User: The target is Omega-protein from Enterobacteriaceae.

Target sequence: MRKIRCLFVLRDGAAGVFLAANTFPKSRETRAPLVEELLSLPRPSAGKNCVILADAPQQDPEGNKTMVRFSRKTKQQYVSSEKDGKATGWSAFYVDGKWVEGKK

Starting antibody Fv, each chain numbered sequentially: VH: EVQLVESGAEVKKPGSSVKVSCKASGDTSNIVWISWVRQAPGQGLEWMGGILTYIDYTNYAQKFQGRVTITADESTSTAYMELSSLRSEDTAVYYCARISDWDAWDKNYDPDDDVWGQGTTVTVSS VL: QSALTQPASVSGSLGQSVTISCTGSSSDIGGQGSVSWYQQHPGKAPNLMIYDTIRASGVSNRFSGSKSGNTASLTISGLQAEDEADYYCSSFVGWTTLVFGGGTKLTVL

The two are predicted to dock like this:
Amino acid sequence: MRKIRCLFVLRDGAAGVFLAANTFPKSRETRAPLVEELLSLPRPSAGKNCVILADAPQQDPEGNKTMVRFSRKTKQQYVSSEKDGKATGWSAFYVDGKWVEGKK
Amino acid sequence: EVQLVESGAEVKKPGSSVKVSCKASGDTSNIVWISWVRQAPGQGLEWMGGILTYIDYTNYAQKFQGRVTITADESTSTAYMELSSLRSEDTAVYYCARISDWDAWDKNYDPDDDVWGQGTTVTVSS
Amino acid sequence: QSALTQPASVSGSLGQSVTISCTGSSSDIGGQGSVSWYQQHPGKAPNLMIYDTIRASGVSNRFSGSKSGNTASLTISGLQAEDEADYYCSSFVGWTTLVFGGGTKLTVL
Repeated sequence: MRKIRCLFVLRDGAAGVFLAANTFPKSRETRAPLVEELLSLPRPSAGKNCVILADAPQQDPEGNKTMVRFSRKTKQQYVSSEKDGKATGWSAFYVDGKWVEGKK
Repeated sequence: EVQLVESGAEVKKPGSSVKVSCKASGDTSNIVWISWVRQAPGQGLEWMGGILTYIDYTNYAQKFQGRVTITADESTSTAYMELSSLRSEDTAVYYCARISDWDAWDKNYDPDDDVWGQGTTVTVSS
Repeated sequence: QSALTQPASVSGSLGQSVTISCTGSSSDIGGQGSVSWYQQHPGKAPNLMIYDTIRASGVSNRFSGSKSGNTASLTISGLQAEDEADYYCSSFVGWTTLVFGGGTKLTVL
């Protein structure tokens, strides 16, 4: 490639699973991955969180796509959905070996 | 602006049970994790357990496993802690605390969302 | 027994600075672990002062939080009489368990 475009790769870091520019830290561009992206992108080695998160619901009950989140206080990975750039209020949590969706 | 109001003080006999309520008011849409913490006279803070109300998940401190039950009633925005087989050593102030949970990718963190009830004094005596 | 260790007491003179330590495991405090600091006056409920380095609304900038390795620190500068209280650190363990330090009584001389 004559010019390297910013491609994203999965990383399992201190702030949980995220997408980073493949030239990180030279480019510091990052974002939260969609759950569906965890199925199509190469996983980091020893990526236990990626395996758990890949089993999360890919859509909320209304069909909105879900994305990976990280709780700052509990240090827990979870998933939530957005519609038109706004949080829907729906989330799911990994509890006792399985995904549990919120009662909503 | 969220406030937690606990039920009033109680005097109990050894061997009985107590059930303390914790009613959330104000902006209750963000109640995610309600913890129960007690403090015996002259002692520190002791976590008893908590409930993540959004998914009805409870966890208890090992010391209280089998004696404590934590529940929530979403229709009244009220959490409950029931402690059974009371002993004099259970004499304490019982607090409920809202421990908010927020996302690393969401900059809506507000430490003022972590609020405590005023405390409920439970006295266990003959 | 607390997984977070605090000194039982600390003292300082009016106008001076003090630091209260909270030591724990690498998962509870170290790395990306987050620590909350609570102030409790006698007969009152604890109040959140600082989450990690972020002060709660109305908390003076005389209060600051920091951490190095597995030790979190609450520093209070310009000590005032009203700062005399008990101080607790807190953190989550295994996302479902909340832990408190043993508490530190601050005496203002």

Expert: All structures and effects on binding described here are computed predictions, not laboratory measurements.

User: What does heavy Y57P do?

Expert: Heavy Y57, in CDR-H2, rests against the target's V95. Proline is expected to hurt badly, and the mutant cannot be placed reliably on the target. It probably both removes the ring's packing and constrains the loop backbone.

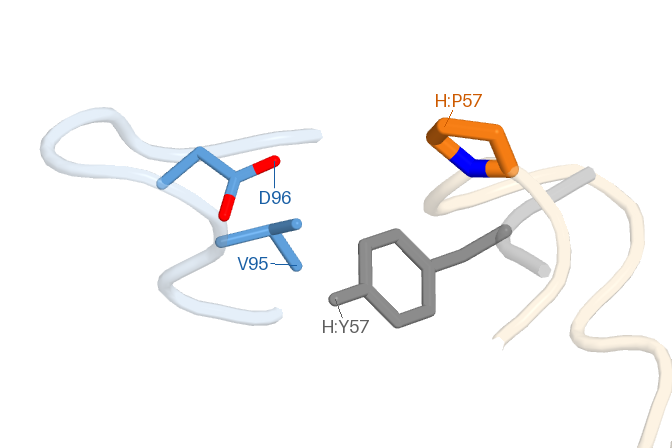
Heavy Y57P is overlaid on the parent's pose, with the old side chain gray, the new one orange, and target V95 and D96 blue. These views use one predicted model apiece and draw its polar contacts as dashes; some don't hold up in repeat predictions, and the text doesn't count them.

User: How about heavy D101E + light S27D?

Expert: Heavy D101 in CDR-H3 hydrogen-bonds to target S71, while light S27 in CDR-L1 grazes target K75. The pair is expected to hurt. No dependable pose emerges. Glutamate may be too long for the S71 bond, but either replacement could be responsible.

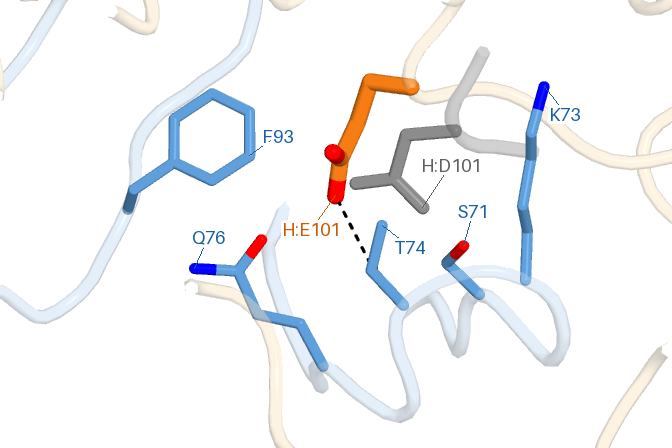
Heavy D101E is shown with target S71, K73 and T74.

User: And heavy W102D?

Expert: Heavy W102 in CDR-H3 lies against target R72 and K73 and shares a backbone hydrogen bond with R72. This replacement is expected to help greatly, so the mutant becomes the parent sequence.

Aspartate keeps the backbone bond and adds a salt bridge to R72. Heavy D101 and D103 gain hydrogen bonds to target Y78, though D103 loses its salt bridge to target R69. Removing the bulky ring may let the loop settle, which could matter more than the added charge.

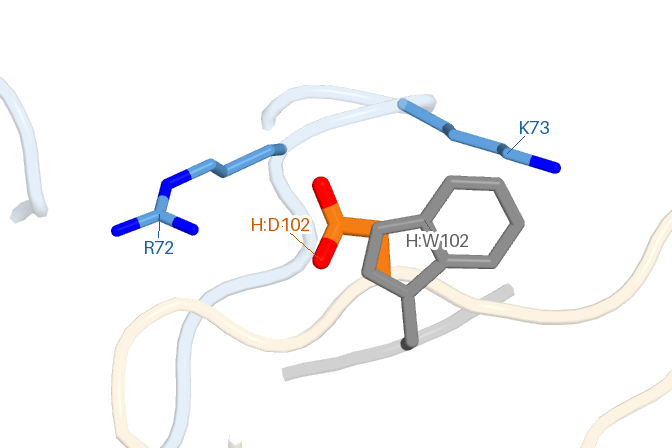
Heavy W102D appears beside target R72 and K73.

User: What happens with heavy W105L?

Expert: This CDR-H3 tryptophan spreads across target F18, T30, R31, A32 and R69. Leucine is expected to hurt. It reaches only A32, and although heavy D103 regains its salt bridge to R69, that apparently cannot make up for the broad ring's packing.

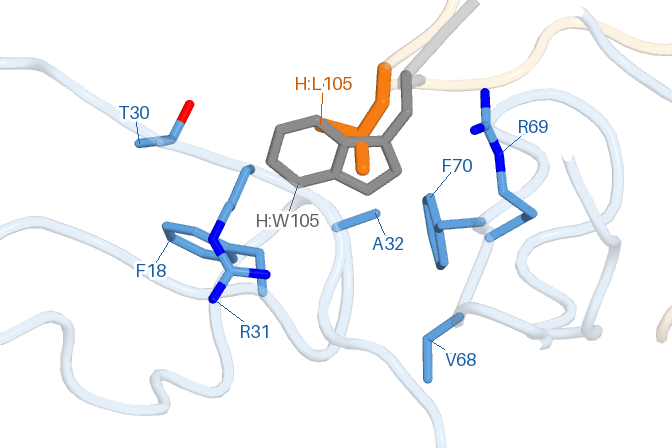
Heavy W105L is shown among target F18, T30, R31, A32 and R69.

User: What about light Y51M?

Expert: Light Y51 is a framework residue that leans on target K73. Little change is expected, and the parent sequence stays. Methionine only brushes K73, suggesting that the ring's contact contributes little.

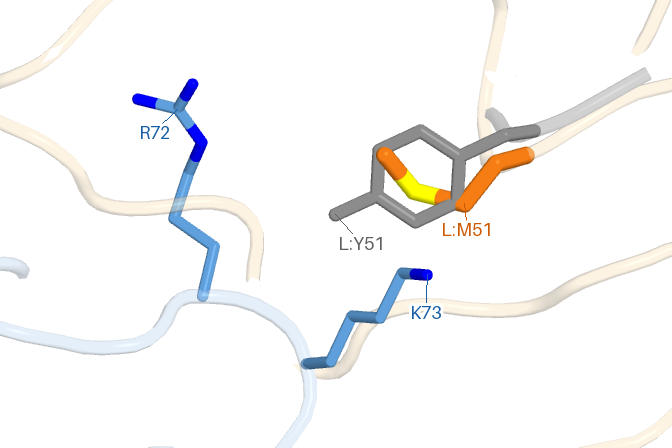
Light Y51M is drawn with target R72 and K73.

User: How does heavy A104E + light S34E fare?

Expert: Heavy A104 in CDR-H3 sits against target F70 and R72, bonding backbone to backbone with F70. Light S34 in CDR-L1 hydrogen-bonds to the backbone of R72. Together the replacements are expected to hurt severely, leaving no trustworthy pose. Long, charged side chains may not fit where these small ones sit, though their effects cannot be separated.

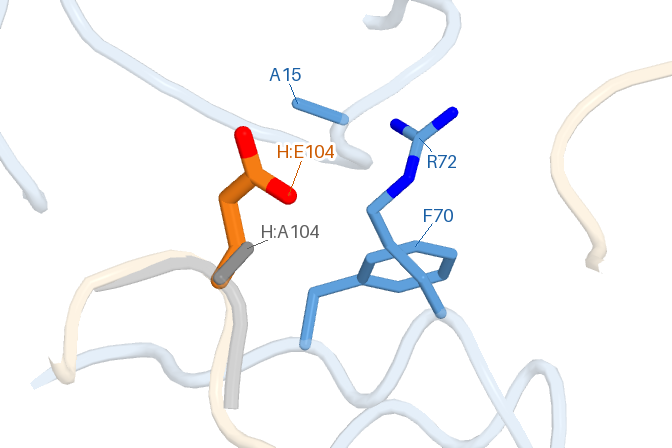
Heavy A104E appears with target A15, F70 and R72.

User: What does heavy Y57F do?

Expert: The tyrosine still contacts target V95. Dropping its hydroxyl is expected to neither help nor hurt, so Y57 stays. Phenylalanine covers V95 too, which suggests that the ring supplies what matters here.

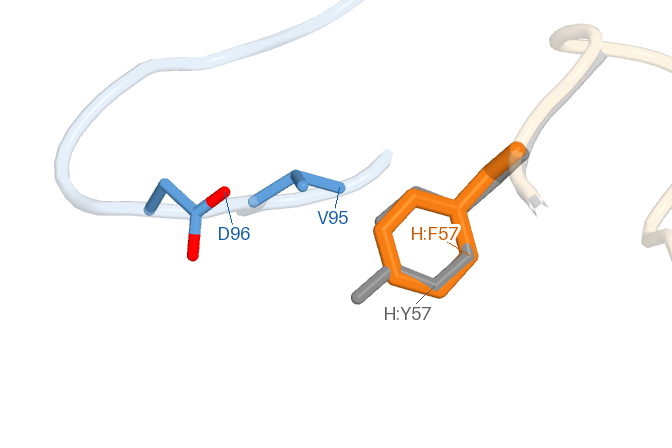
Heavy Y57F is shown near target V95 and D96.

User: And heavy I55K + heavy S100D?

Expert: Heavy I55 in CDR-H2 nestles against target F93 and V100, and the backbone of heavy S100 in CDR-H3 hydrogen-bonds to target K73. This mutant is expected to hurt binding a great deal. Its position on the target is uncertain. Putting lysine's charge on a hydrophobic patch is a plausible cause, but S100D may contribute.

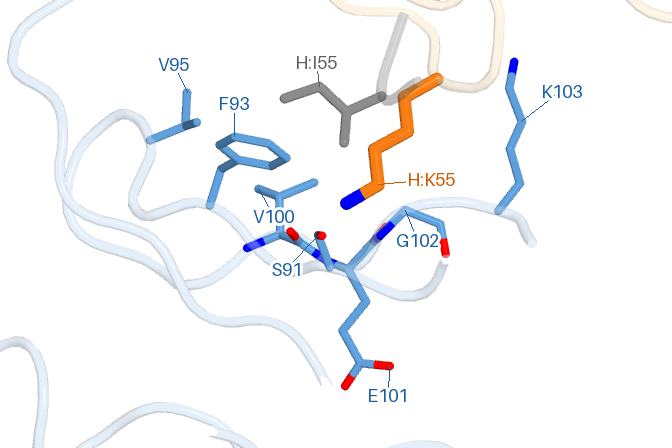
Heavy I55K is overlaid on the parent's pose near target F93, V95 and V100.

User: What comes of heavy W105Y + light S34W?

Expert: Heavy W105 covers the target patch around F18 and A32, and light S34 bonds to the backbone of target R72. The combination is expected to hurt sharply. With no reliable complex to inspect, the cause is open: tyrosine may cover too little of the patch, tryptophan may crowd the serine's site, or both.

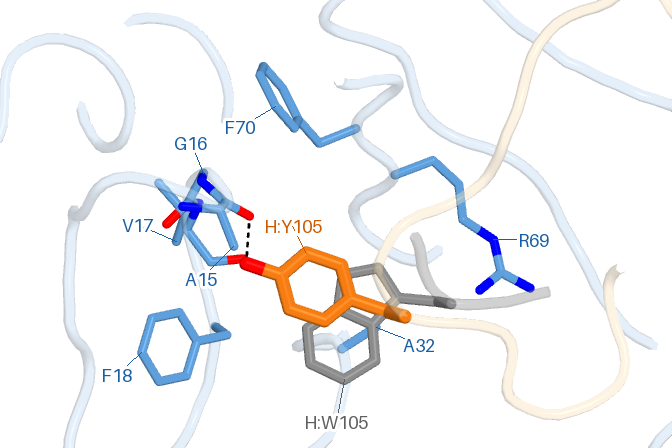
Heavy W105Y is drawn with target F18, A32, R69 and F70.

User: How about heavy Y54W + heavy D103Y?

Expert: Heavy Y54 in CDR-H2 hydrogen-bonds to the target backbone at G89 and S91 and touches W90, S91, F93 and G102. Heavy D103 in CDR-H3 meets target R69 and bonds to Y78 and the F70 backbone. Replacing both is expected to hurt greatly, and no clear binding mode remains. Both side chains grow, so crowding or lost hydrogen bonds at either site could explain it.

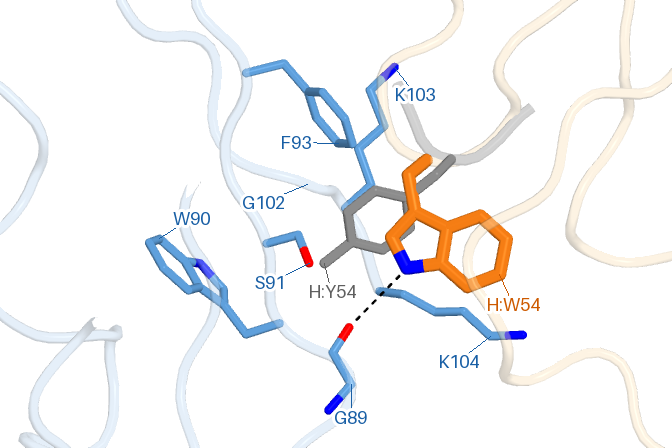
Heavy Y54W appears among target G89, W90, S91, F93 and G102.

User: What about heavy W33I + light W95F?

Expert: Heavy W33 in CDR-H1 has no consistent target contact, while light W95 in CDR-L3 lies on target T74, Q76 and V95. The pair is expected to help, and both replacements enter the parent sequence.

Light F95 keeps those contacts and adds target F93, while heavy I33 skims T74. Heavy Y57 gains packing and a hydrogen bond with target D96, and heavy D103 trades its bond to target Y78 for the R69 salt bridge. Heavy Y109 lets go of target K73. Smaller side chains may allow a closer fit, but neither replacement can be credited alone.

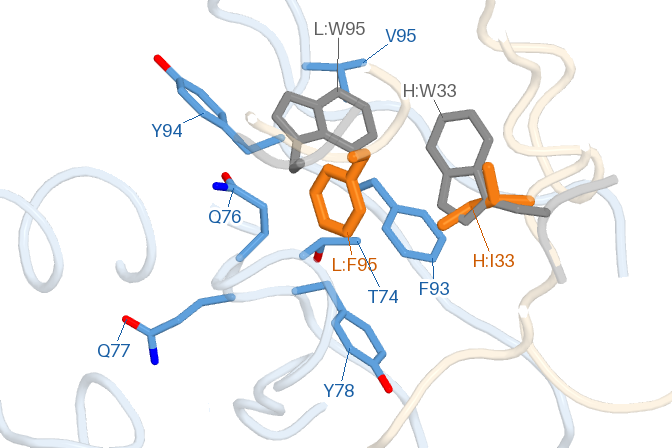
Light W95F and heavy W33I are shown with target T74, Q76, F93 and V95.

User: What happens with light G33D + light S34D?

Expert: In CDR-L1, light G33 just reaches target K75, and light S34 bonds to the backbone of target R72. These aspartates are expected to hurt badly. D33 still only grazes K75, and D34 rests against it, giving up the R72 bond. Neither forms a salt bridge, so the adjacent charges may repel each other or shed water without compensation.

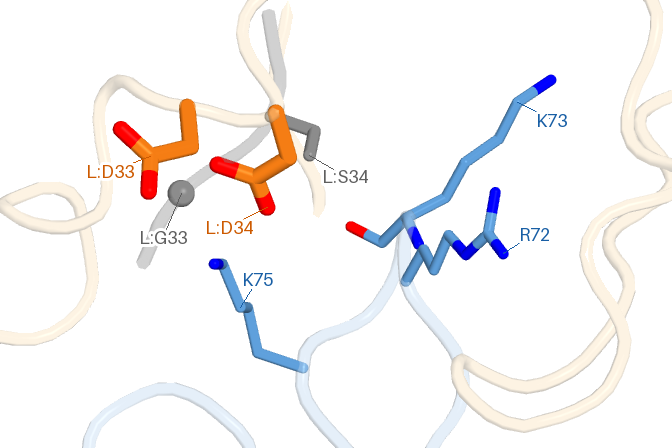
Light G33D and S34D are drawn with target R72, K73 and K75.

User: And heavy D102Q?

Expert: Heavy D102 touches target R72 and K73, holding R72 through a backbone bond and a salt bridge. Glutamine is expected to leave binding about the same, so D102 stays.

Q102 makes only glancing contact with target F70, S71 and Y78, while heavy Y109 picks up target R72 and light S34 meets target K75. The salt bridge thus looks dispensable, supporting the idea that W102D helps mainly by removing bulk.

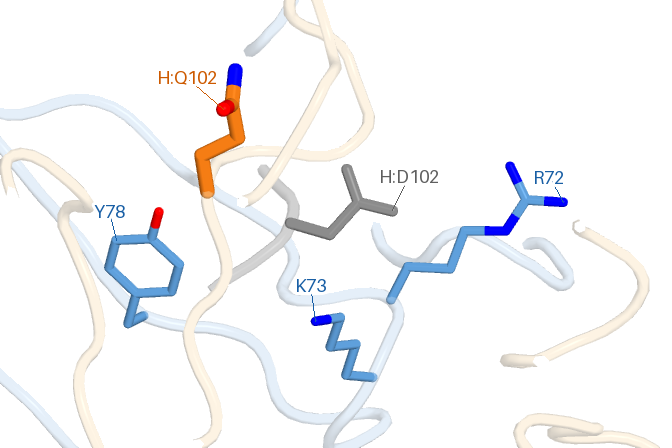
Heavy D102Q appears with target R72, K73 and Y78.

User: How does heavy I99D fare?

Expert: Heavy I99 in CDR-H3 presses against target K73. Aspartate is expected to help, and it joins the parent sequence. It keeps that contact and adds a salt bridge. Heavy Y109 also returns to K73, although heavy D101 loses its packing against target S71. An acid probably suits the lysine's charged tip better than a hydrocarbon does.

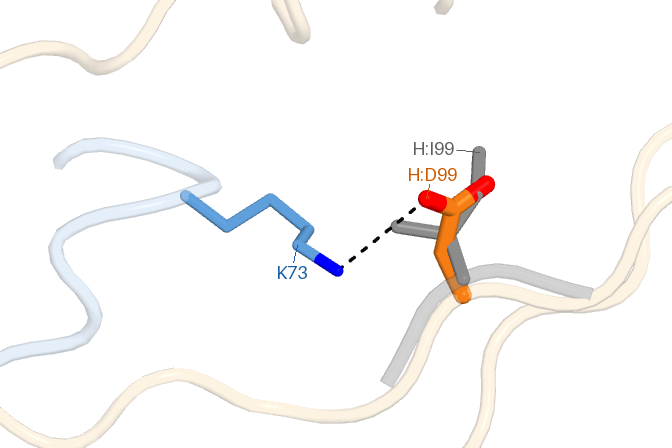
Heavy I99D is shown beside target K73.

User: What does heavy Y54V do?

Expert: Heavy Y54 bonds to the target backbone at G89 and S91 and lies against S91, F93 and G102. No appreciable change is expected, and the parent sequence keeps tyrosine. Valine retains the F93 and G102 contacts and gains a backbone bond with target K103. That may offset losing the tyrosine's hydrogen bonds and the one from heavy N30 to G89.

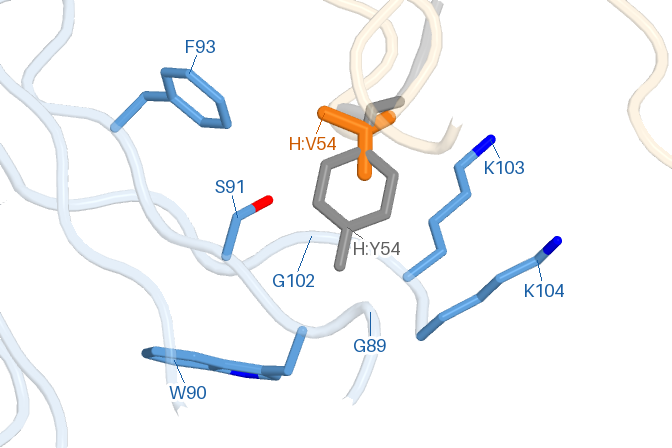
Heavy Y54V is drawn with target G89, S91, F93, G102 and K103.

User: What about heavy I55G?

Expert: Heavy I55 now sits against target F93, V95 and V100. Glycine is expected to hurt severely. It makes no lasting contact, heavy N30 loses its bond to target G89, and heavy Y57 stops packing against target D96. Heavy D103 gains bonds to target Y78 and the F70 backbone, but the lost hydrophobic packing likely outweighs them.

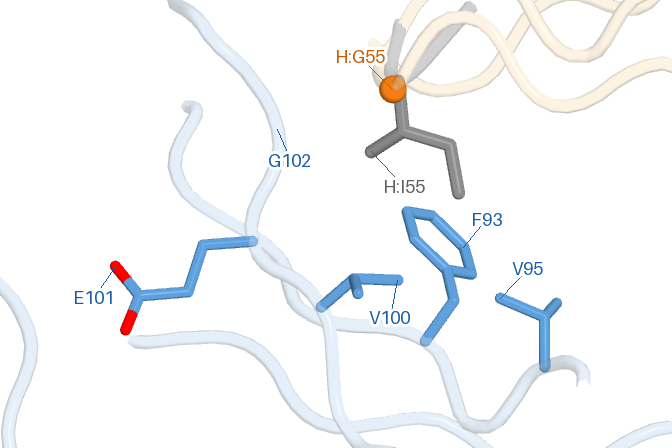
Heavy I55G appears with target F93, V95 and V100.

User: Which design ranks best overall?

Expert: It carries heavy W33I + heavy I99D + heavy W102D + light W95F, which together are expected to help greatly relative to the start.

Its sequence: VH: EVQLVESGAEVKKPGSSVKVSCKASGDTSNIVIISWVRQAPGQGLEWMGGILTYIDYTNYAQKFQGRVTITADESTSTAYMELSSLRSEDTAVYYCARDSDDDAWDKNYDPDDDVWGQGTTVTVSS VL: QSALTQPASVSGSLGQSVTISCTGSSSDIGGQGSVSWYQQHPGKAPNLMIYDTIRASGVSNRFSGSKSGNTASLTISGLQAEDEADYYCSSFVGFTTLVFGGGTKLTVL

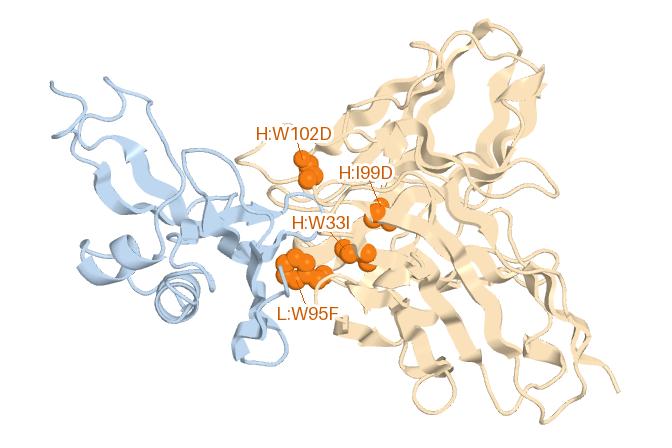
The whole final complex shows the target in pale blue and the binder in pale orange, with side chains that differ from the start as orange spheres.

User: What does this target want from a binder?

Expert: The predictions favor an acidic CDR-H3 facing the target's basic stretch from R69 to K73. Heavy D99 and D114 pair with K73 and heavy D103 with R69, while heavy D101 hydrogen-bonds to target S71 and Y78. Heavy 102 favors a polar residue smaller than tryptophan, with aspartate and glutamine about equal.

They also favor hydrophobic cover: isoleucine at heavy 55 for target F93, V95 and V100, and tryptophan at heavy 105 for the patch around target F18. Tyrosine or phenylalanine serves at heavy 57, and heavy I33 with light F95 is favored as a pair. Heavy 54 tolerates valine, and light 51 tolerates methionine.

They disfavor proline at heavy 57 and trimming heavy 55 or 105. Larger or acidic residues at light 34, glutamate at heavy 104 and lysine at heavy 55 also look risky, though that evidence comes only from paired replacements. A nearby target lysine or arginine is not enough to justify an acid, which also seems to need the room and geometry to pair with it.